# Nanobody variants against a bacterial YcfA family protein

The target was a bacterial YcfA family protein, possibly a single domain of it. Its site combined a helix face, neighbouring strands bearing aromatic side chains, and nearby loops.

Target sequence: MPKIPSMSSTELVKLLVKSGAFFVRQGKTDHAIYARIVDGRRYSAPVQMGKKSLNPVYCKRIFRQLKLTDSEIEDVLT

Starting nanobody: QVQLVESGGGLVQAGGSLRLSCAASGFLPGLLQMGWYRQAPGKQRELVAAISSLGLINYADFVEGRFTISRGNAKNTVYLQMNSLSVEDTAVYYCATLIVARDKLPKMYWGQGTQVTVSS

Predicted starting complex, target first:
Amino acid sequence: MPKIPSMSSTELVKLLVKSGAFFVRQGKTDHAIYARIVDGRRYSAPVQMGKKSLNPVYCKRIFRQLKLTDSEIEDVLT
Amino acid sequence: QVQLVESGGGLVQAGGSLRLSCAASGFLPGLLQMGWYRQAPGKQRELVAAISSLGLINYADFVEGRFTISRGNAKNTVYLQMNSLSVEDTAVYYCATLIVARDKLPKMYWGQGTQVTVSS
């Protein structure tokens, strides 16, 4: 298990785009929808925006909704 | 300030082709992706195609191989080649960029849109 730090919404978005995620649309309230194609299938997650600090548990949930593996998480964090 | 200028829209018969162009101007630090979105009357604005700063490309399922996104040499220009157009492709097409400047939230900047109308 890679160690996932707390990070801002901005930092999380940069990591998601680095992993191949794309902005899809503005979602409800304070979040935006990002999606990633994995093995020909599209997976999406609502990312909470405007946060100066998102806890590691939250960030891990977003990575898993977008189907990042532990290796992929390590790669974007380095 | 970021400005997006779209061109290439218009009226075309079903089965026809159009090429959309978009140029982003201004200072663009932290550009993460550029792409095309569309909005038909009564529908939400939806992704058509996007290309990231790393060259990763994503197409919406409805594109079905008919459209091709590409980037110009300056990385601030994106094109959408649209082939085999049908009436269902009629919409306003928007160029958009996702930009994150230092110490700021990621923000989508939108062009004013270009109308694409496909007649049967």

All structures were predicted, and every binding outcome was inferred from them rather than measured. Numbering runs sequentially along each chain and follows no antibody scheme.

## CDR2 and CDR3 around the target's aromatic residues

The first variant changed the starting nanobody from A to W at position 50 and L to K at position 105, and the modelled interface deteriorated sharply. Binder A50 in CDR2 had rested against target F22, and binder L105 in CDR3 against target G50. The variant could not be placed reliably. Tryptophan may have crowded the aromatic ring, but neither mutation was tested alone.

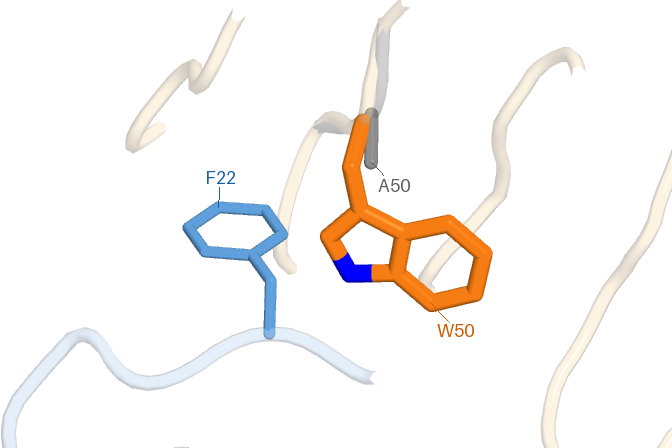
A to W at position 50 beside target F22, laid onto the earlier design's pose, with the old side chain gray, the new one orange and the target blue. Only one of the repeated predictions is pictured each time, with dashes for its possible hydrogen bonds; some don't hold up in repeat predictions, and the text doesn't count them.

Pairing L to R at position 98 with K to E at position 104 was expected to hurt greatly. Binder L98 had packed against target Y34, while the backbone of binder K104 hydrogen-bonded to target T10. No dependable pose emerged. Burying arginine's charge could have been costly, although the charge reversal may also have mattered.

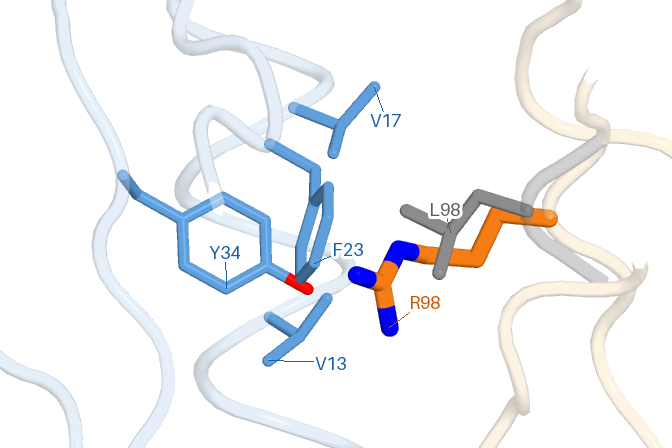
L to R at position 98, laid onto the earlier design's pose, with target V13, V17, F23 and Y34.

With L to Y at position 56, the modelled interface held steady. The CDR2 leucine had only grazed target V17, G20 and F22, whereas tyrosine lay against target S19 and G20. Binder L47 also replaced A50 against target F22. The rearrangement brought no clear advantage and was not kept.

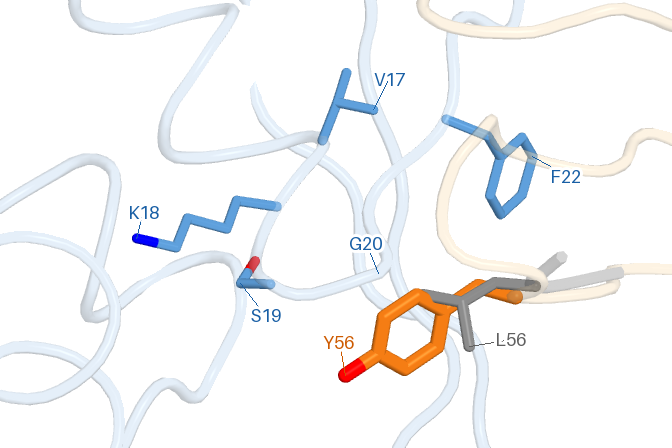
L to Y at position 56, with target V17, K18, S19, G20 and F22.

## CDR1 and CDR2 at the strand edge

Changing Q to W at position 33 made the modelled interface deteriorate severely. This CDR1 glutamine had packed against target F22 and hydrogen-bonded to the backbone of target F23. The variant had no trustworthy placement, suggesting that a bulky ring could not stand in for a slim amide at the strand edge.

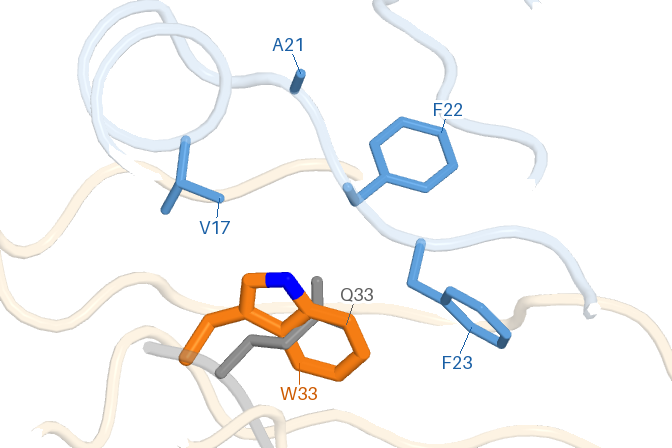
Q to W at position 33, with target V17, A21, F22 and F23.

The mutation S to Y at position 52 was expected to hurt. The binder's small serine had sat against target F22, and with tyrosine the pose became uncertain. Space there was probably limited.

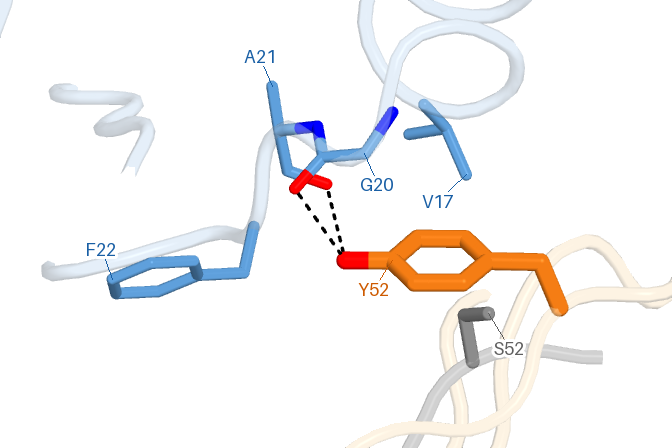
S to Y at position 52, with target V17, G20, A21 and F22.

When Q to W at position 33 was combined with L to Y at position 105, the modelled interface deteriorated greatly. The original residues had met target F22, F23 and G50, but their replacements could not be positioned with confidence. The tryptophan alone had already caused a large setback, so the tyrosine's effect remained unclear.

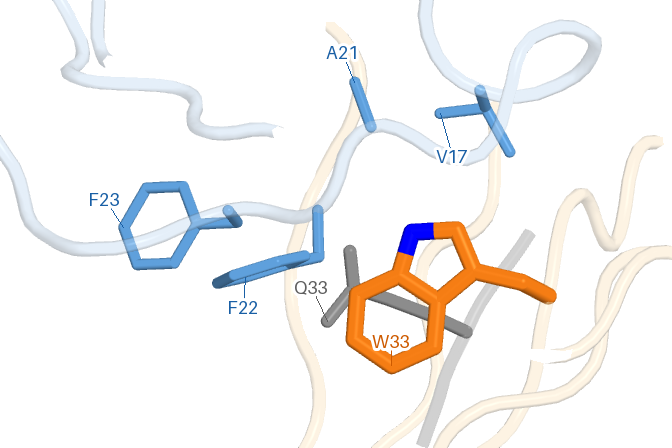
Q to W at position 33 in the paired variant, with target V17, A21, F22 and F23.

Substituting Q to R at position 33 was also expected to hurt badly. No reliable pose remained to compare with glutamine's hold on the strand. Arginine and tryptophan can both donate hydrogen bonds, so glutamine's size and amide geometry seemed to be what counted.

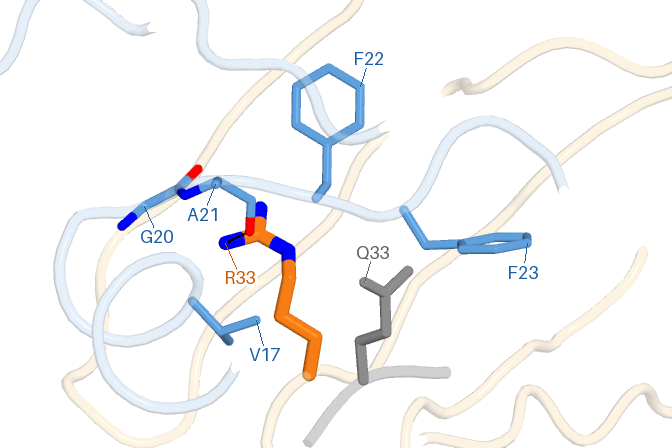
Q to R at position 33, with target V17, G20, A21, F22 and F23.

## CDR2 at the helix end and adjoining loop

After L to D at position 54, the modelled interface was about as good as before. Leucine had leaned on target K18, while aspartate found no stable partner. Binder Q33 gained a hydrogen bond to the backbone of target A21, and binder L47 gained packing and a backbone hydrogen bond with target V24. These gains may have offset the lost packing of binder L98 on target Y34 and binder V100 on target T10.

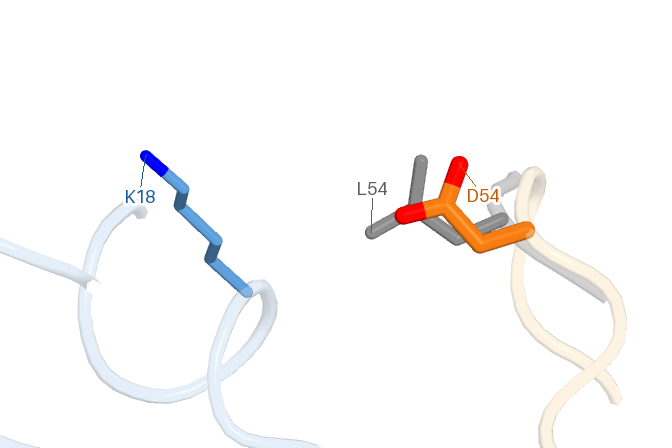
L to D at position 54, with target K18.

Exchanging Y to H at position 59 was expected to make little difference. Tyrosine had made no lasting contact and histidine merely brushed target I37, consistent with a peripheral position. The starting nanobody remained the best design so far.

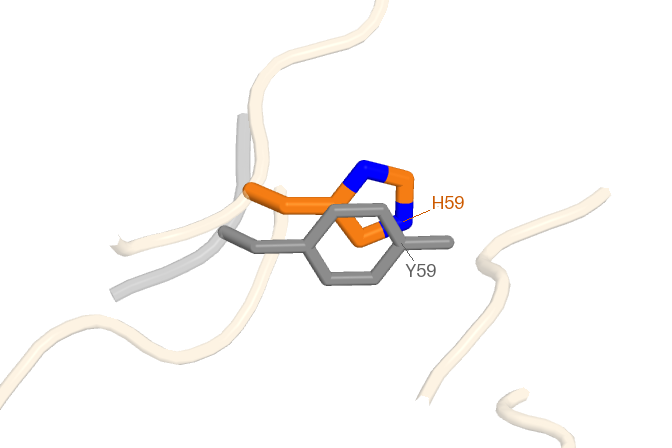
Y to H at position 59, with no target residue near enough to be drawn.

With L to I at position 56, the modelled interface improved greatly. Isoleucine settled against target G20, which leucine had only skimmed. Binder N58 gained a hydrogen bond to that glycine's backbone and left target I37, while binder L47 took over from A50 against target F22.

The same handover had occurred with tyrosine at position 56 without benefit, so the new hydrogen bond was the likelier explanation. Isoleucine branches close to the backbone and may have seated CDR2 better against a loop left accessible by glycine. This variant became the best design so far.

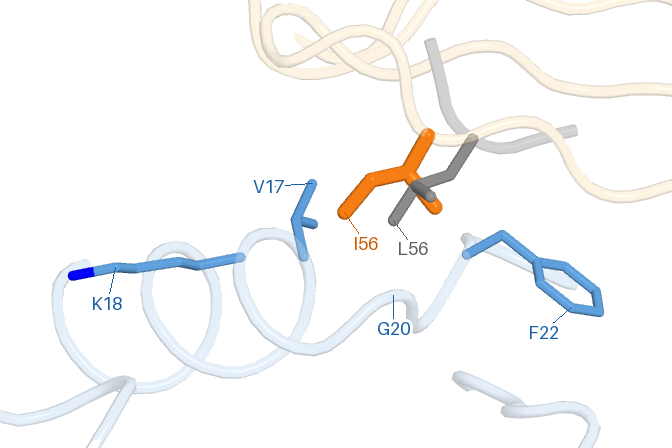
L to I at position 56, with target V17, K18, G20 and F22.

On that background, N to D at position 58 was expected to hurt severely. Aspartate still met target F22, reached target I37 and formed a salt bridge with target R42, but the hydrogen bond to target G20 disappeared. Binder A50 again replaced L47 against target F22. Aspartate lacks asparagine's side-chain donor, and the salt bridge apparently could not compensate.

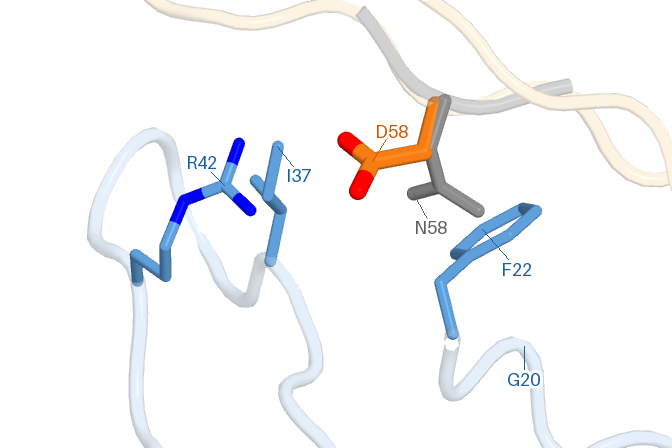
N to D at position 58, with target G20, F22, I37 and R42.

## CDR3 and CDR2 along the helix face

The modelled interface improved when K to G at position 104 accompanied M to I at position 108. Glycine preserved the backbone hydrogen bond to target T10, and isoleucine, like methionine, lay against target F23. These unchanged contacts did not explain the gain, and neither mutation could be credited separately. Both joined I56 in the best design so far.

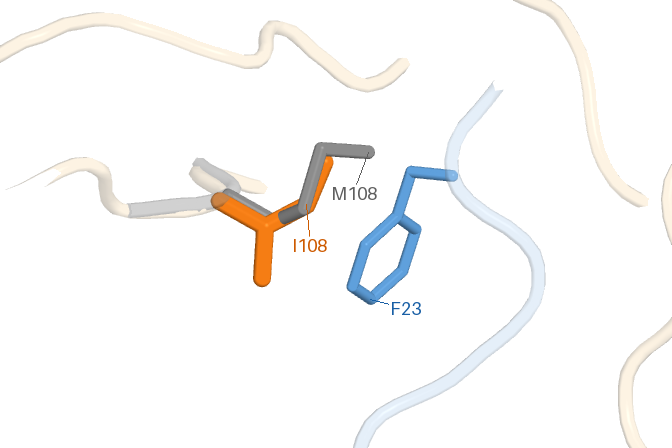
M to I at position 108, with target F23.

Introducing L to E at position 54 was expected to hurt. Leucine had packed against target K18, but glutamate scarcely reached it despite their opposite charges. Neither acid tried here paired with that lysine, and the earlier aspartate may have been tolerated because other contacts formed.

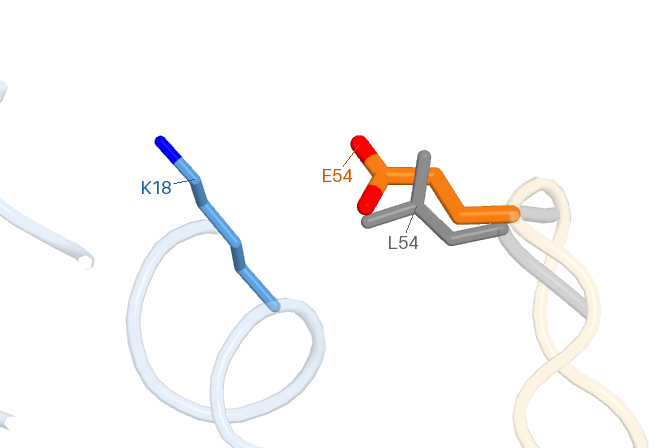
L to E at position 54, with target K18.

Following V to Y at position 100, the modelled interface deteriorated sharply. Tyrosine kept valine's contact with target T10 and added target K14, while the backbone of binder L105 gained a hydrogen bond to target T10. The added contacts did not account for the decline, though the large ring may have strained CDR3.

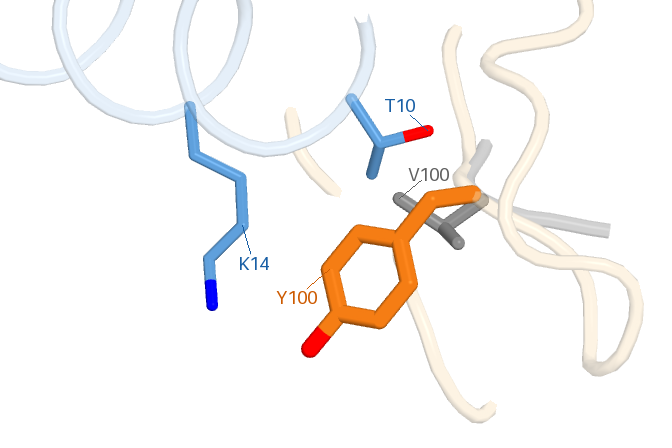
V to Y at position 100, with target T10 and K14.

The variant with V to T at position 100 was expected to hurt, though less. Threonine still rested on target T10, but binder Q33 lost a hydrogen bond to the backbone of target A21 that was present in the best design so far. As threonine resembles valine in shape, the position seemed to prefer a nonpolar side chain as well as a compact one.

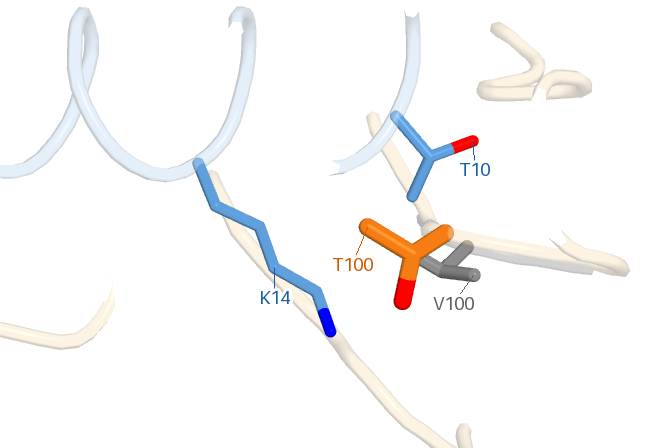
V to T at position 100, with target T10 and K14.

Together, S to N at position 52 and G to L at position 104 made the modelled interface deteriorate greatly. Asparagine pressed against target V17, which serine had only grazed, and leucine retained the backbone bond to target T10. Binder L32 shifted from target K14 to V17, and binder Q33 lost its bond to target A21. Crowding near the strand or reduced CDR3 flexibility could have been responsible, but the mutations were not separated.

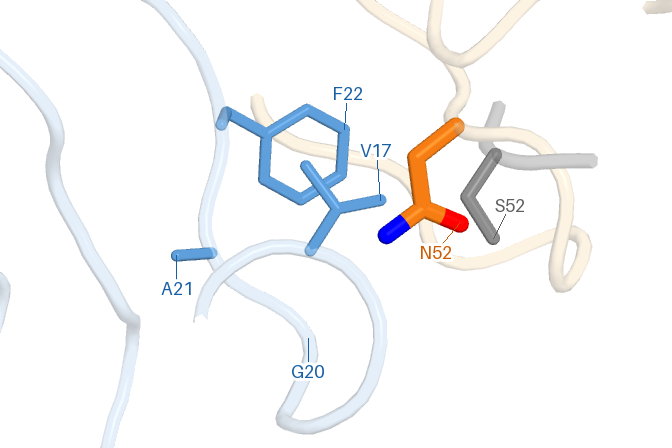
S to N at position 52, with target V17, G20, A21 and F22.

Changing P to A at position 106 was expected to help. Proline had packed against target T10, V13 and M49. Alanine gave up the methionine contact, kept the others and added a backbone hydrogen bond to target T10, plausibly through the amide hydrogen that proline lacks. The mutation was kept.

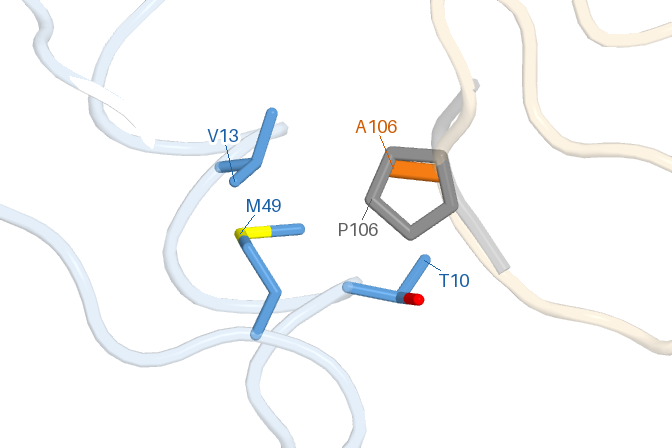
P to A at position 106, with target T10, V13 and M49.

## The whole interface

The best design overall carried L to I at position 56, K to G at position 104, P to A at position 106 and M to I at position 108. Its modelled interface was confidently predicted and greatly improved over the start.

Final nanobody: QVQLVESGGGLVQAGGSLRLSCAASGFLPGLLQMGWYRQAPGKQRELVAAISSLGIINYADFVEGRFTISRGNAKNTVYLQMNSLSVEDTAVYYCATLIVARDGLAKIYWGQGTQVTVSS

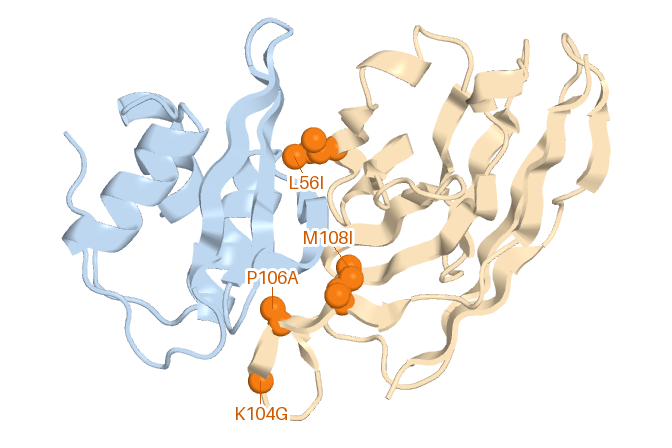
The final complex, with the target pale blue, the binder pale orange and side chains differing from the start as orange spheres.

The predictions favored a binder that hydrogen-bonded to the target's exposed backbone and covered the nearby aromatic rings. Neutral amides suited binder positions 33 and 58, with Q33 bonding to target A21 and F23, and N58 to target G20, beside the branched binder I56. Framework Y37 also bonded to the backbone of target F23, while binder L47, L98, I108 and W110 supplied hydrophobic cover for target F22, F23 and Y34.

Along the helix, the predictions favored a compact nonpolar residue at binder position 100 and small residues at 104 and 106, whose backbones reached target T10. Binder L32 and L54 lay against target K14 and K18. The changes to avoid, by these predictions, were larger side chains at binder positions 33, 52 and 100, threonine at 100, and trading an existing contact for a charge, as with glutamate at 54 or aspartate at 58.